User: The target is a helix-turn-helix protein from Bacillota.

Target sequence: MLNEKIKLFMRERGIKQSFLKNKLGMTASTCNAMLNGNRGISAEEYFKICDALKVPLDYFKDIENEEV

Starting minibinder: GPSEEAISLLIEAAEDKKNGDPEAKKKIKKLKKLPLTREQIKEAMKEHPDYIFDIAEVIEKLNDPEVEEILDDVLDEILEEQ

The two are predicted to dock like this:
Amino acid sequence: MLNEKIKLFMRERGIKQSFLKNKLGMTASTCNAMLNGNRGISAEEYFKICDALKVPLDYFKDIENEEV
Amino acid sequence: GPSEEAISLLIEAAEDKKNGDPEAKKKIKKLKKLPLTREQIKEAMKEHPDYIFDIAEVIEKLNDPEVEEILDDVLDEILEEQ
């Protein structure tokens, strides 16, 4: 799931949820719901996530499809 | 230890909000009058992980920037501990 891949990426790099929430202009509750899969991630939000995390737009699609 | 009233009220308001129960508003008004500490918020979220979103929403409705900053710190800590 995309939310779990984003969460794992942030955890591995010490990126805080509060950093992401502020970059996206979300409330803490909304960002928490997004990262835990309780709401969807819009295309606009995905673009902002990739920009905030400094990854290309296809980064999480490669991880999602990655073979061991 | 510190006010179990505040922890219980926070969890109850979160439950009411999750269930769409209008009683949440009354409990939020009561919470505005109680001090909330970092440890109380963290304990509530750790004891009731299924309500973390709802607890965060209740805290945001208190409209207290100091408590919202504490919320950010607590959520960051919980995410790191998972």

Model: Every structure and outcome here is computed, with effects judged by a prediction model's interface score and nothing measured in a lab.

User: The first variant combines p.Glu60Asp and p.Leu71Phe. Binder Glu60 hydrogen-bonds to the backbone of target Ala28 and Ser29 and to the Ser29 side chain, while binder Leu71 rests against Ala28. What happens?

Model: It is a far poorer predicted binder, so the starting design remains the baseline. The model cannot place the variant reliably. The shorter aspartate may fall short of those hydrogen bonds, or the phenyl ring may crowd Ala28, but the two effects cannot be separated.

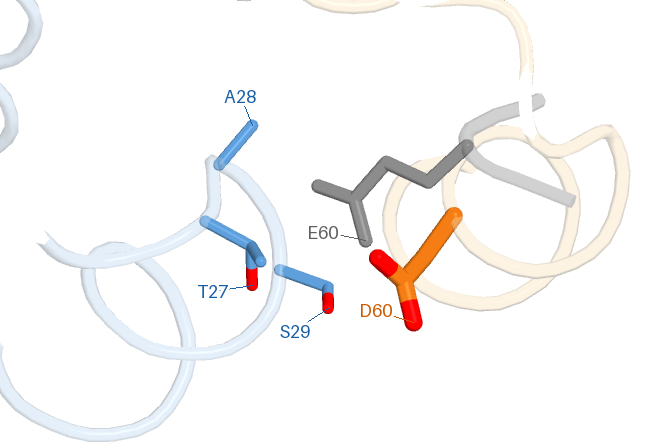
The site of p.Glu60Asp, with the old side chain gray, the new one orange, and target Thr27, Ala28 and Ser29 blue. These views use one predicted model apiece and draw its polar contacts as dashes; only those that persist from model to model count as bonds in the text.

User: What about p.Leu79His? This leucine, in the binder's fifth helix, lies against target Lys7 and Gln17.

Model: The variant is superior by the score and becomes the baseline. His79 contacts target Lys7 and Arg11, hydrogen-bonds to Arg11 through its own backbone, and bonds to the backbone of target Ile15. Binder Gln82 also gains a hydrogen bond to Lys7. Histidine probably suits this polar patch because its ring can both pack and hydrogen-bond.

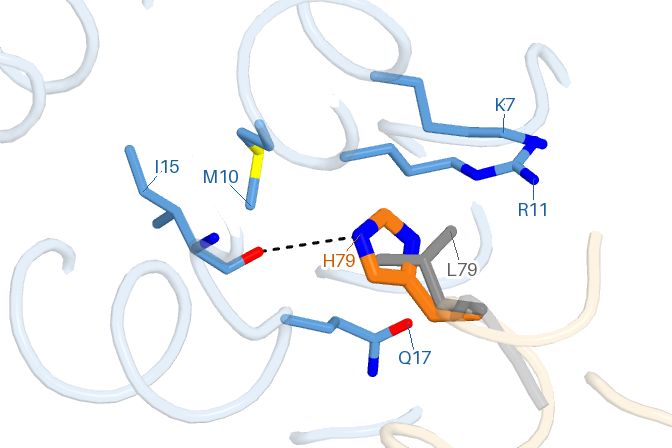
The substitution p.Leu79His among target Lys7, Arg11, Ile15 and Gln17.

User: How does p.Leu34Met fare? Leu34 sits in a binder loop and has no consistent contact with the target.

Model: The score is essentially unchanged, and leucine stays. Methionine makes no lasting contact either, as might be expected of a conservative swap away from the interface.

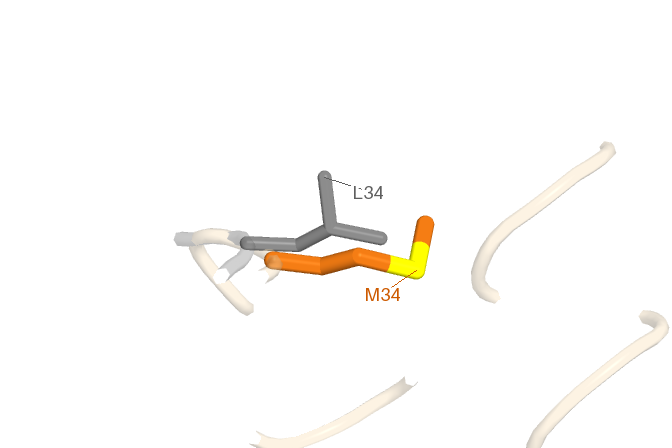
The site of p.Leu34Met, with no target residue near enough to draw.

User: Suppose p.Glu60Arg comes with p.His79Gln. Glu60 bonds to target Ala28 and Ser29, and His79 meets target Lys7, Arg11 and Ile15.

Model: That pair is far inferior by the score and is dropped. No dependable binding arrangement emerges. Arginine cannot accept hydrogen bonds from backbone NH groups as glutamate can, which may break the link to Ala28 and Ser29. Losing the histidine ring could also contribute.

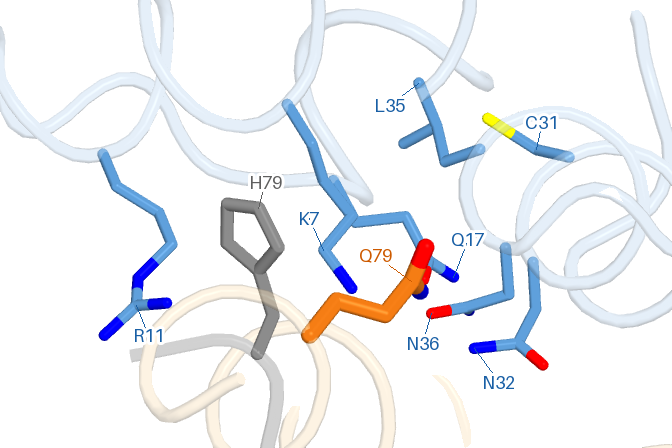
The substitution p.His79Gln, overlaid on the baseline complex near target Lys7, Arg11 and Gln17.

User: And p.Asp72Gln with p.Gln82Leu? Asp72 touches target Ser18 and forms a salt bridge with Lys21. Gln82, at the binder's C-terminus, hydrogen-bonds to target Lys7 and, through its backbone, to Arg11.

Model: Together they give a much poorer predicted binder, and neither is kept. The placement is too uncertain to read contacts from. Removing both the charge facing Lys21 and the polar group facing Lys7 is a plausible cause, though either might dominate.

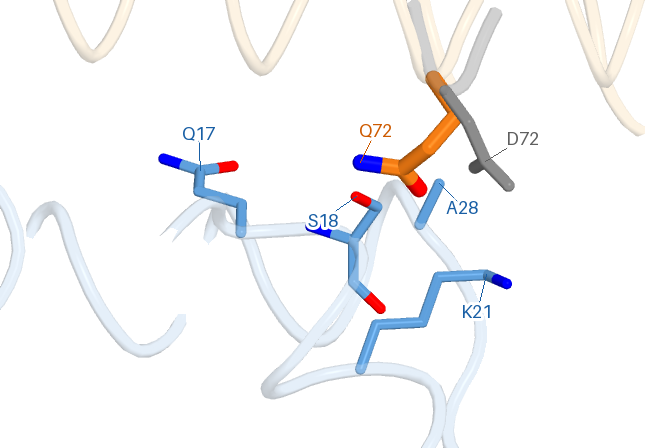
The substitution p.Asp72Gln beside target Gln17, Ser18, Lys21 and Ala28.

User: In the binder's fourth helix, Phe53 leans on target Ser29 and Ala33. What does p.Phe53Leu do?

Model: It scores about level with the baseline, which keeps phenylalanine. Leu53 contacts target Asn32, Ala33 and Asn38. Meanwhile, binder His79 loses its packing against Arg11 and its bond to Ile15, and binder Gln82 loses its bond to Lys7. The gains and losses may offset each other.

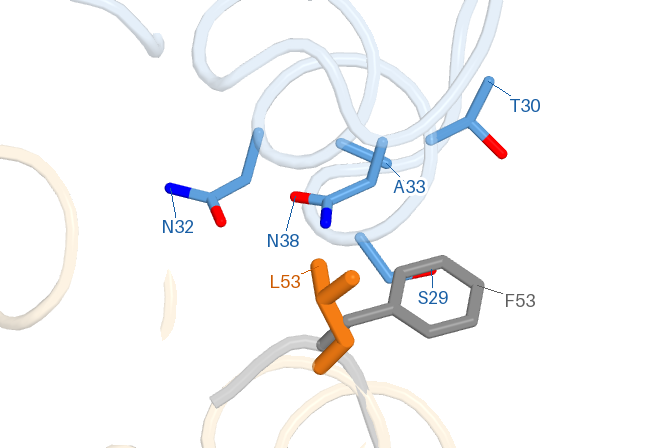
A view of p.Phe53Leu with target Ser29, Asn32, Ala33 and Asn38.

User: What follows from p.Asp76Phe? Asp76, in the fifth helix, contacts target Lys16 and Ser18, and hydrogen-bonds to the backbone of Gln17 and Ser18 and to the Ser18 side chain.

Model: By the score it is far inferior, so aspartate stays. The model finds no convincing way to seat this binder. A small carboxylate is well suited to capping the exposed NH groups where a target helix begins, whereas phenylalanine cannot make those bonds and is probably too bulky.

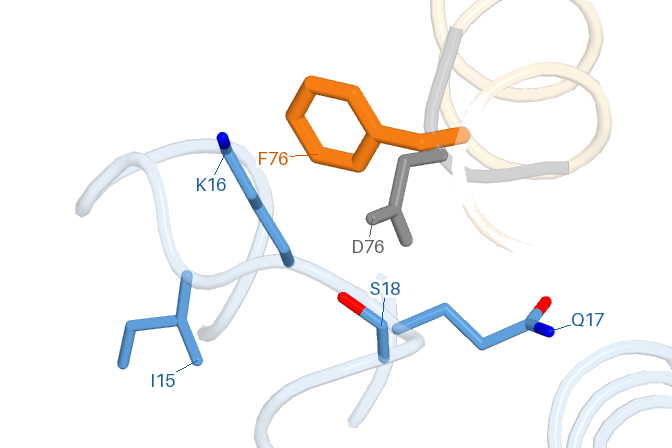
The substitution p.Asp76Phe, overlaid on the baseline complex by target Lys16, Gln17 and Ser18.

User: How about p.Gln82Glu, at the terminal residue that bonds to target Lys7 and Arg11?

Model: Predicted binding is about the same, and glutamine is retained. Glu82 forms a salt bridge with Lys7, keeps the backbone bond to Arg11 and also rests against that arginine. A charge pair at an exposed, mobile chain end may be worth little more than the hydrogen bond it replaces.

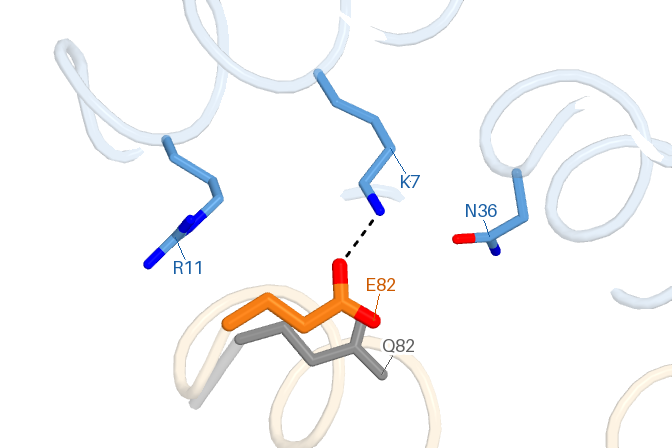
The substitution p.Gln82Glu near target Lys7, Arg11 and Asn36.

User: Back at binder Phe53, which touches target Ser29 and Ala33, what does p.Phe53Ser give?

Model: It gives a better predicted binder, which becomes the baseline. Ser53 fits against target Asn32 and Ala33, and its backbone hydrogen-bonds to Asn32, although binder Leu75 loses contact with that residue. Since leucine makes no difference here, a much smaller side chain may be what lets the helix settle against the target.

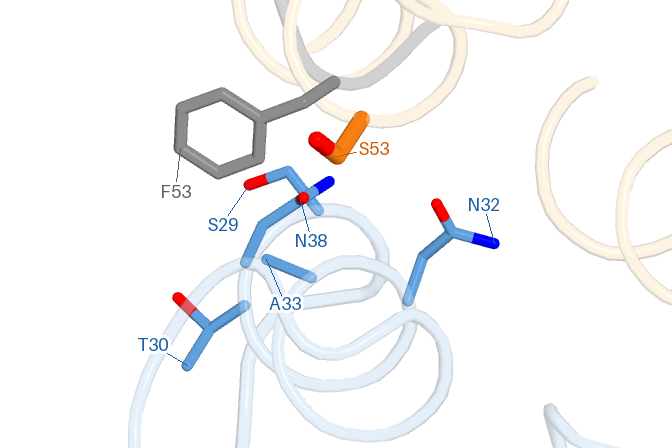
A view of p.Phe53Ser facing target Ser29, Asn32 and Ala33.

User: Binder Glu80 only grazes target Arg11 and Lys16. What is the effect of p.Glu80Trp?

Model: The variant is inferior by the score and is set aside. Trp80 spreads across target Met10, Arg11, Gly14, Ile15 and Lys16, while binder Leu75 picks up Asn32 and His79 picks up Lys7. However, His79 loses its Arg11 packing and Ile15 bond, and binder Gln82 loses its backbone bond to Arg11. The large ring seems to gain contact at its neighbors' expense.

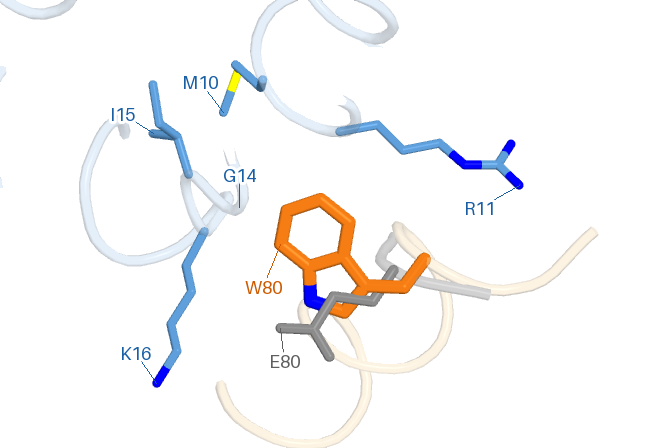
The substitution p.Glu80Trp with target Met10, Arg11, Gly14, Ile15 and Lys16.

User: What about p.Ser53Glu? The serine sits against target Asn32 and Ala33, with a backbone bond to Asn32.

Model: This is a poorer predicted binder, so serine remains. Glu53 still touches both residues and reaches target Asn38 with a hydrogen bond, but the backbone bond disappears. Binder Glu60 also loses its packing against Ser29, and His79 its bond to Ile15, while gaining contact with Lys7. That fits the idea that position 53 works best with a small, uncharged residue.

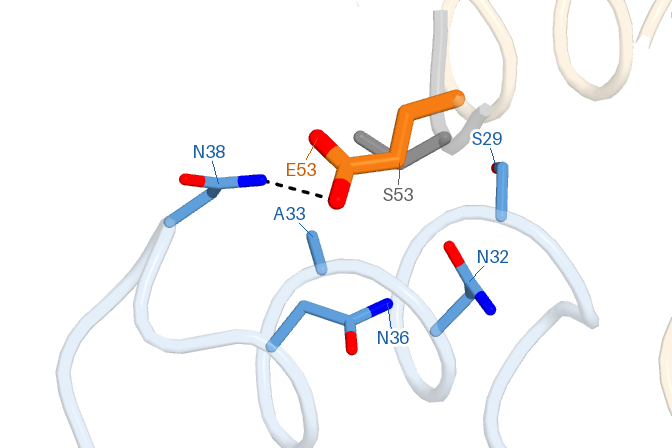
The substitution p.Ser53Glu beside target Asn32, Ala33 and Asn38.

User: Binder Glu81 makes only glancing contact with target Arg11. How does p.Glu81Trp compare?

Model: It is inferior to the baseline by the score and is not adopted. Trp81 finds no stable partner. Binder Ser53 trades packing against Asn32 for hydrogen bonds to Asn32 and the Ala33 backbone, and Leu75 gains Asn32, but His79 loses its Arg11 packing and Ile15 bond. The cost may be indirect, or may reflect removing a negative charge near Arg11.

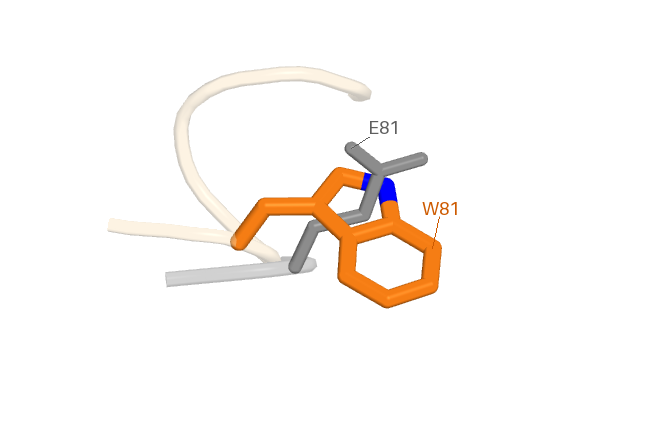
The site of p.Glu81Trp, with no target residue within drawing range.

User: Consider p.Leu75Ala with p.Asp76Ser. Leu75 contacts target Ala28, and Asp76 touches target Lys16 and bonds to Gln17 and Ser18.

Model: The result is a far poorer predicted binder, and the baseline stands. The binder shifts, leaving Ala75 just brushing Gln17 and Ser76 without a regular contact. Binder Glu68 takes over the Lys21 salt bridge from Asp72, which also leaves Ser18. Binder Leu71 reaches Asn32, and His79 loses its Ile15 bond. Shortening both side chains probably removes what holds the helix in register, though their shares are unknown.

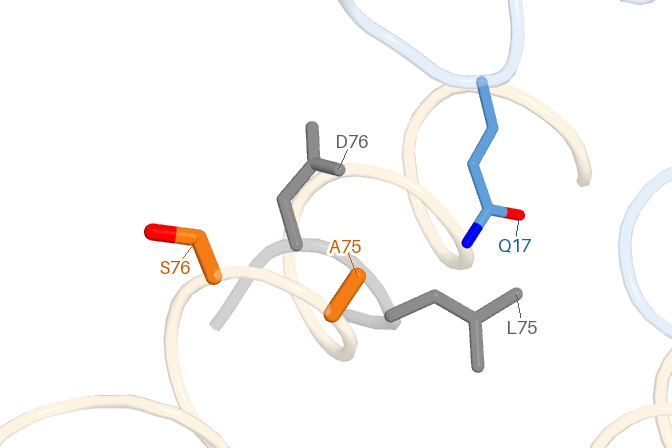
The substitutions p.Leu75Ala and p.Asp76Ser near target Gln17, with the baseline binder overlaid on the variant's position.

User: How do p.Leu71Tyr and p.Glu81Leu do together? In the fifth helix, Leu71 rests against target Ala28, and Glu81 just skims target Arg11.

Model: They make a much poorer predicted binder, and both are discarded. The model cannot settle on a position for it. Both variants with an aromatic ring at position 71 fare badly, which suggests crowding at Ala28, but each carries a second substitution that could be responsible.

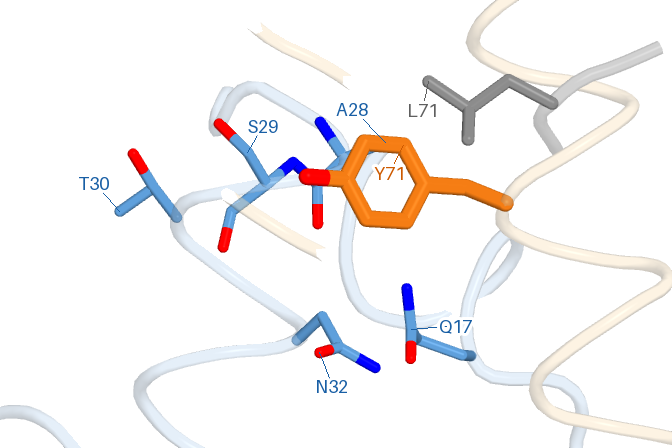
The substitution p.Leu71Tyr, overlaid on the baseline complex near target Gln17, Ala28, Ser29 and Asn32.

User: What does p.Asp76Glu do, where the aspartate engages target Lys16, Gln17 and Ser18?

Model: It is far inferior by the score, and aspartate is kept. Glu76 retains the Lys16 contact and the bond to the Gln17 backbone but loses every interaction with Ser18. Binder His79 gains Lys7 and loses its Ile15 bond. Charge alone appears insufficient, as one extra methylene probably misaligns the carboxylate.

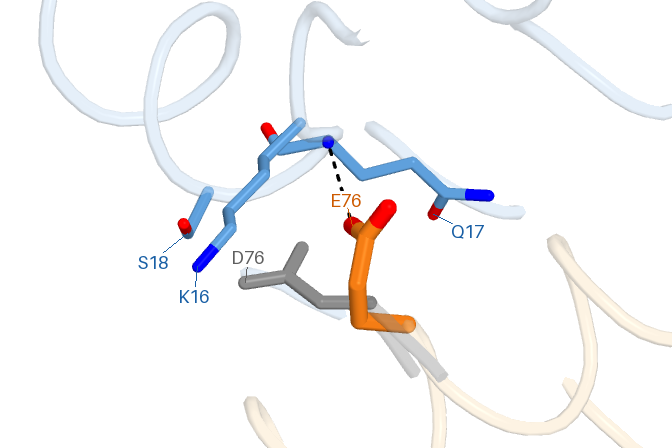
The substitution p.Asp76Glu next to target Lys16, Gln17 and Ser18.

User: And p.Asp72Glu? Asp72 lies against target Ser18 and pairs with the charge of Lys21.

Model: The score hardly moves, so the baseline keeps aspartate. Glu72 preserves the salt bridge and leans on Lys21 instead of Ser18. Binder Leu75 and His79 pick up target Asn32 and Gln17, respectively, while binder Leu71 leaves Ala28. A flexible lysine can probably adjust to a longer partner in a way that the backbone facing position 76 cannot.

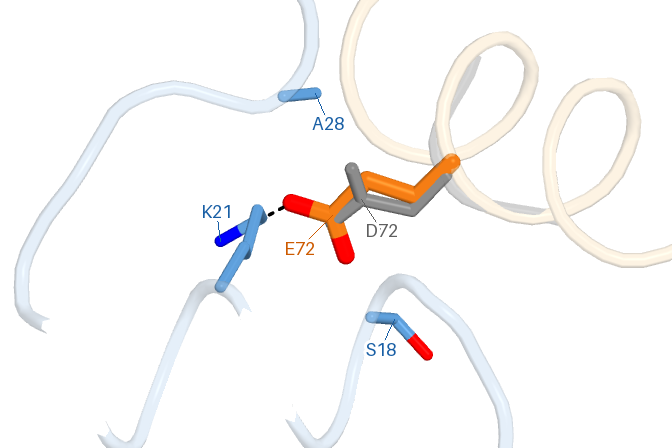
A view of p.Asp72Glu with target Ser18, Lys21 and Ala28.

User: What about p.Ala6Val with p.Glu80Met? Ala6, in the binder's first helix, has no lasting target contact, and Glu80 only brushes target Arg11 and Lys16.

Model: This is a better predicted binder, and both substitutions join the baseline. Met80 rests against target Arg11 and Gly14, binder His79 gains contact with Lys16, and Val6 still has no regular partner on the target. Flexible methionine may cover this patch without the disruption seen with tryptophan, but an indirect contribution from valine cannot be excluded.

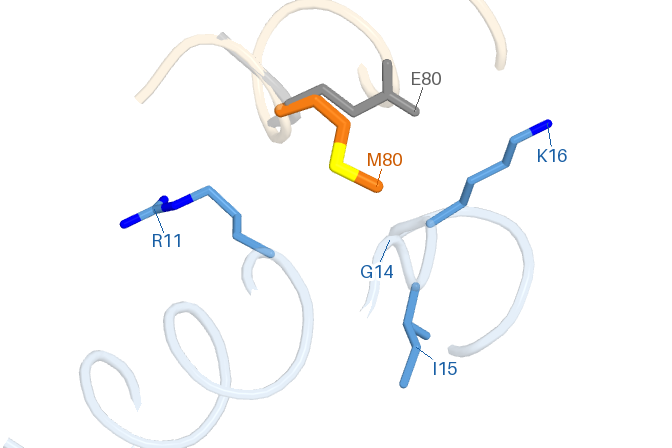
The substitution p.Glu80Met by target Arg11, Gly14, Ile15 and Lys16.

User: Which design is best overall?

Model: The one carrying p.Ala6Val, p.Phe53Ser, p.Leu79His and p.Glu80Met, which is far superior to the starting design by the score and has a confidently predicted interface.

Final sequence: GPSEEVISLLIEAAEDKKNGDPEAKKKIKKLKKLPLTREQIKEAMKEHPDYISDIAEVIEKLNDPEVEEILDDVLDEIHMEQ

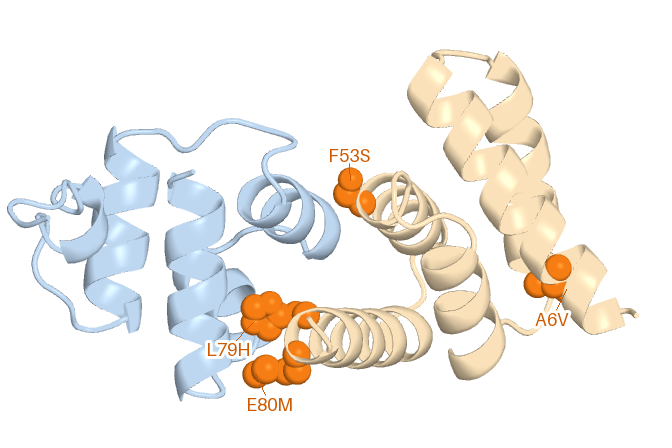
The whole final complex, with the target pale blue, the binder pale orange and the side chains that differ from the start as orange spheres.

User: What does this target want from a binder?

Model: The predictions favor precisely placed acidic side chains. The clearest case is binder Asp76 against target Gln17 and Ser18, where even glutamate is costly. Binder Glu60 appears to play a similar role at target Ala28 and Ser29, though it changes only in paired substitutions. At binder position 72, either aspartate or glutamate serves target Lys21.

Around these, the predictions favor a small serine at 53 against target Asn32 and Ala33, histidine at 79 bonding to the target's Ile15 backbone, and possibly methionine at 80 over target Arg11 and Gly14. Binder Ala56 sits against Ser29, the leucines at 71 and 75 seem best left against Ala28, and position 82 accepts glutamine or glutamate.

They argue against replacing Asp76, putting glutamate at 53 or tryptophan at 80 or 81, and, less certainly, placing aromatic rings at 71. Added contact seems to help little when it displaces existing hydrogen bonds.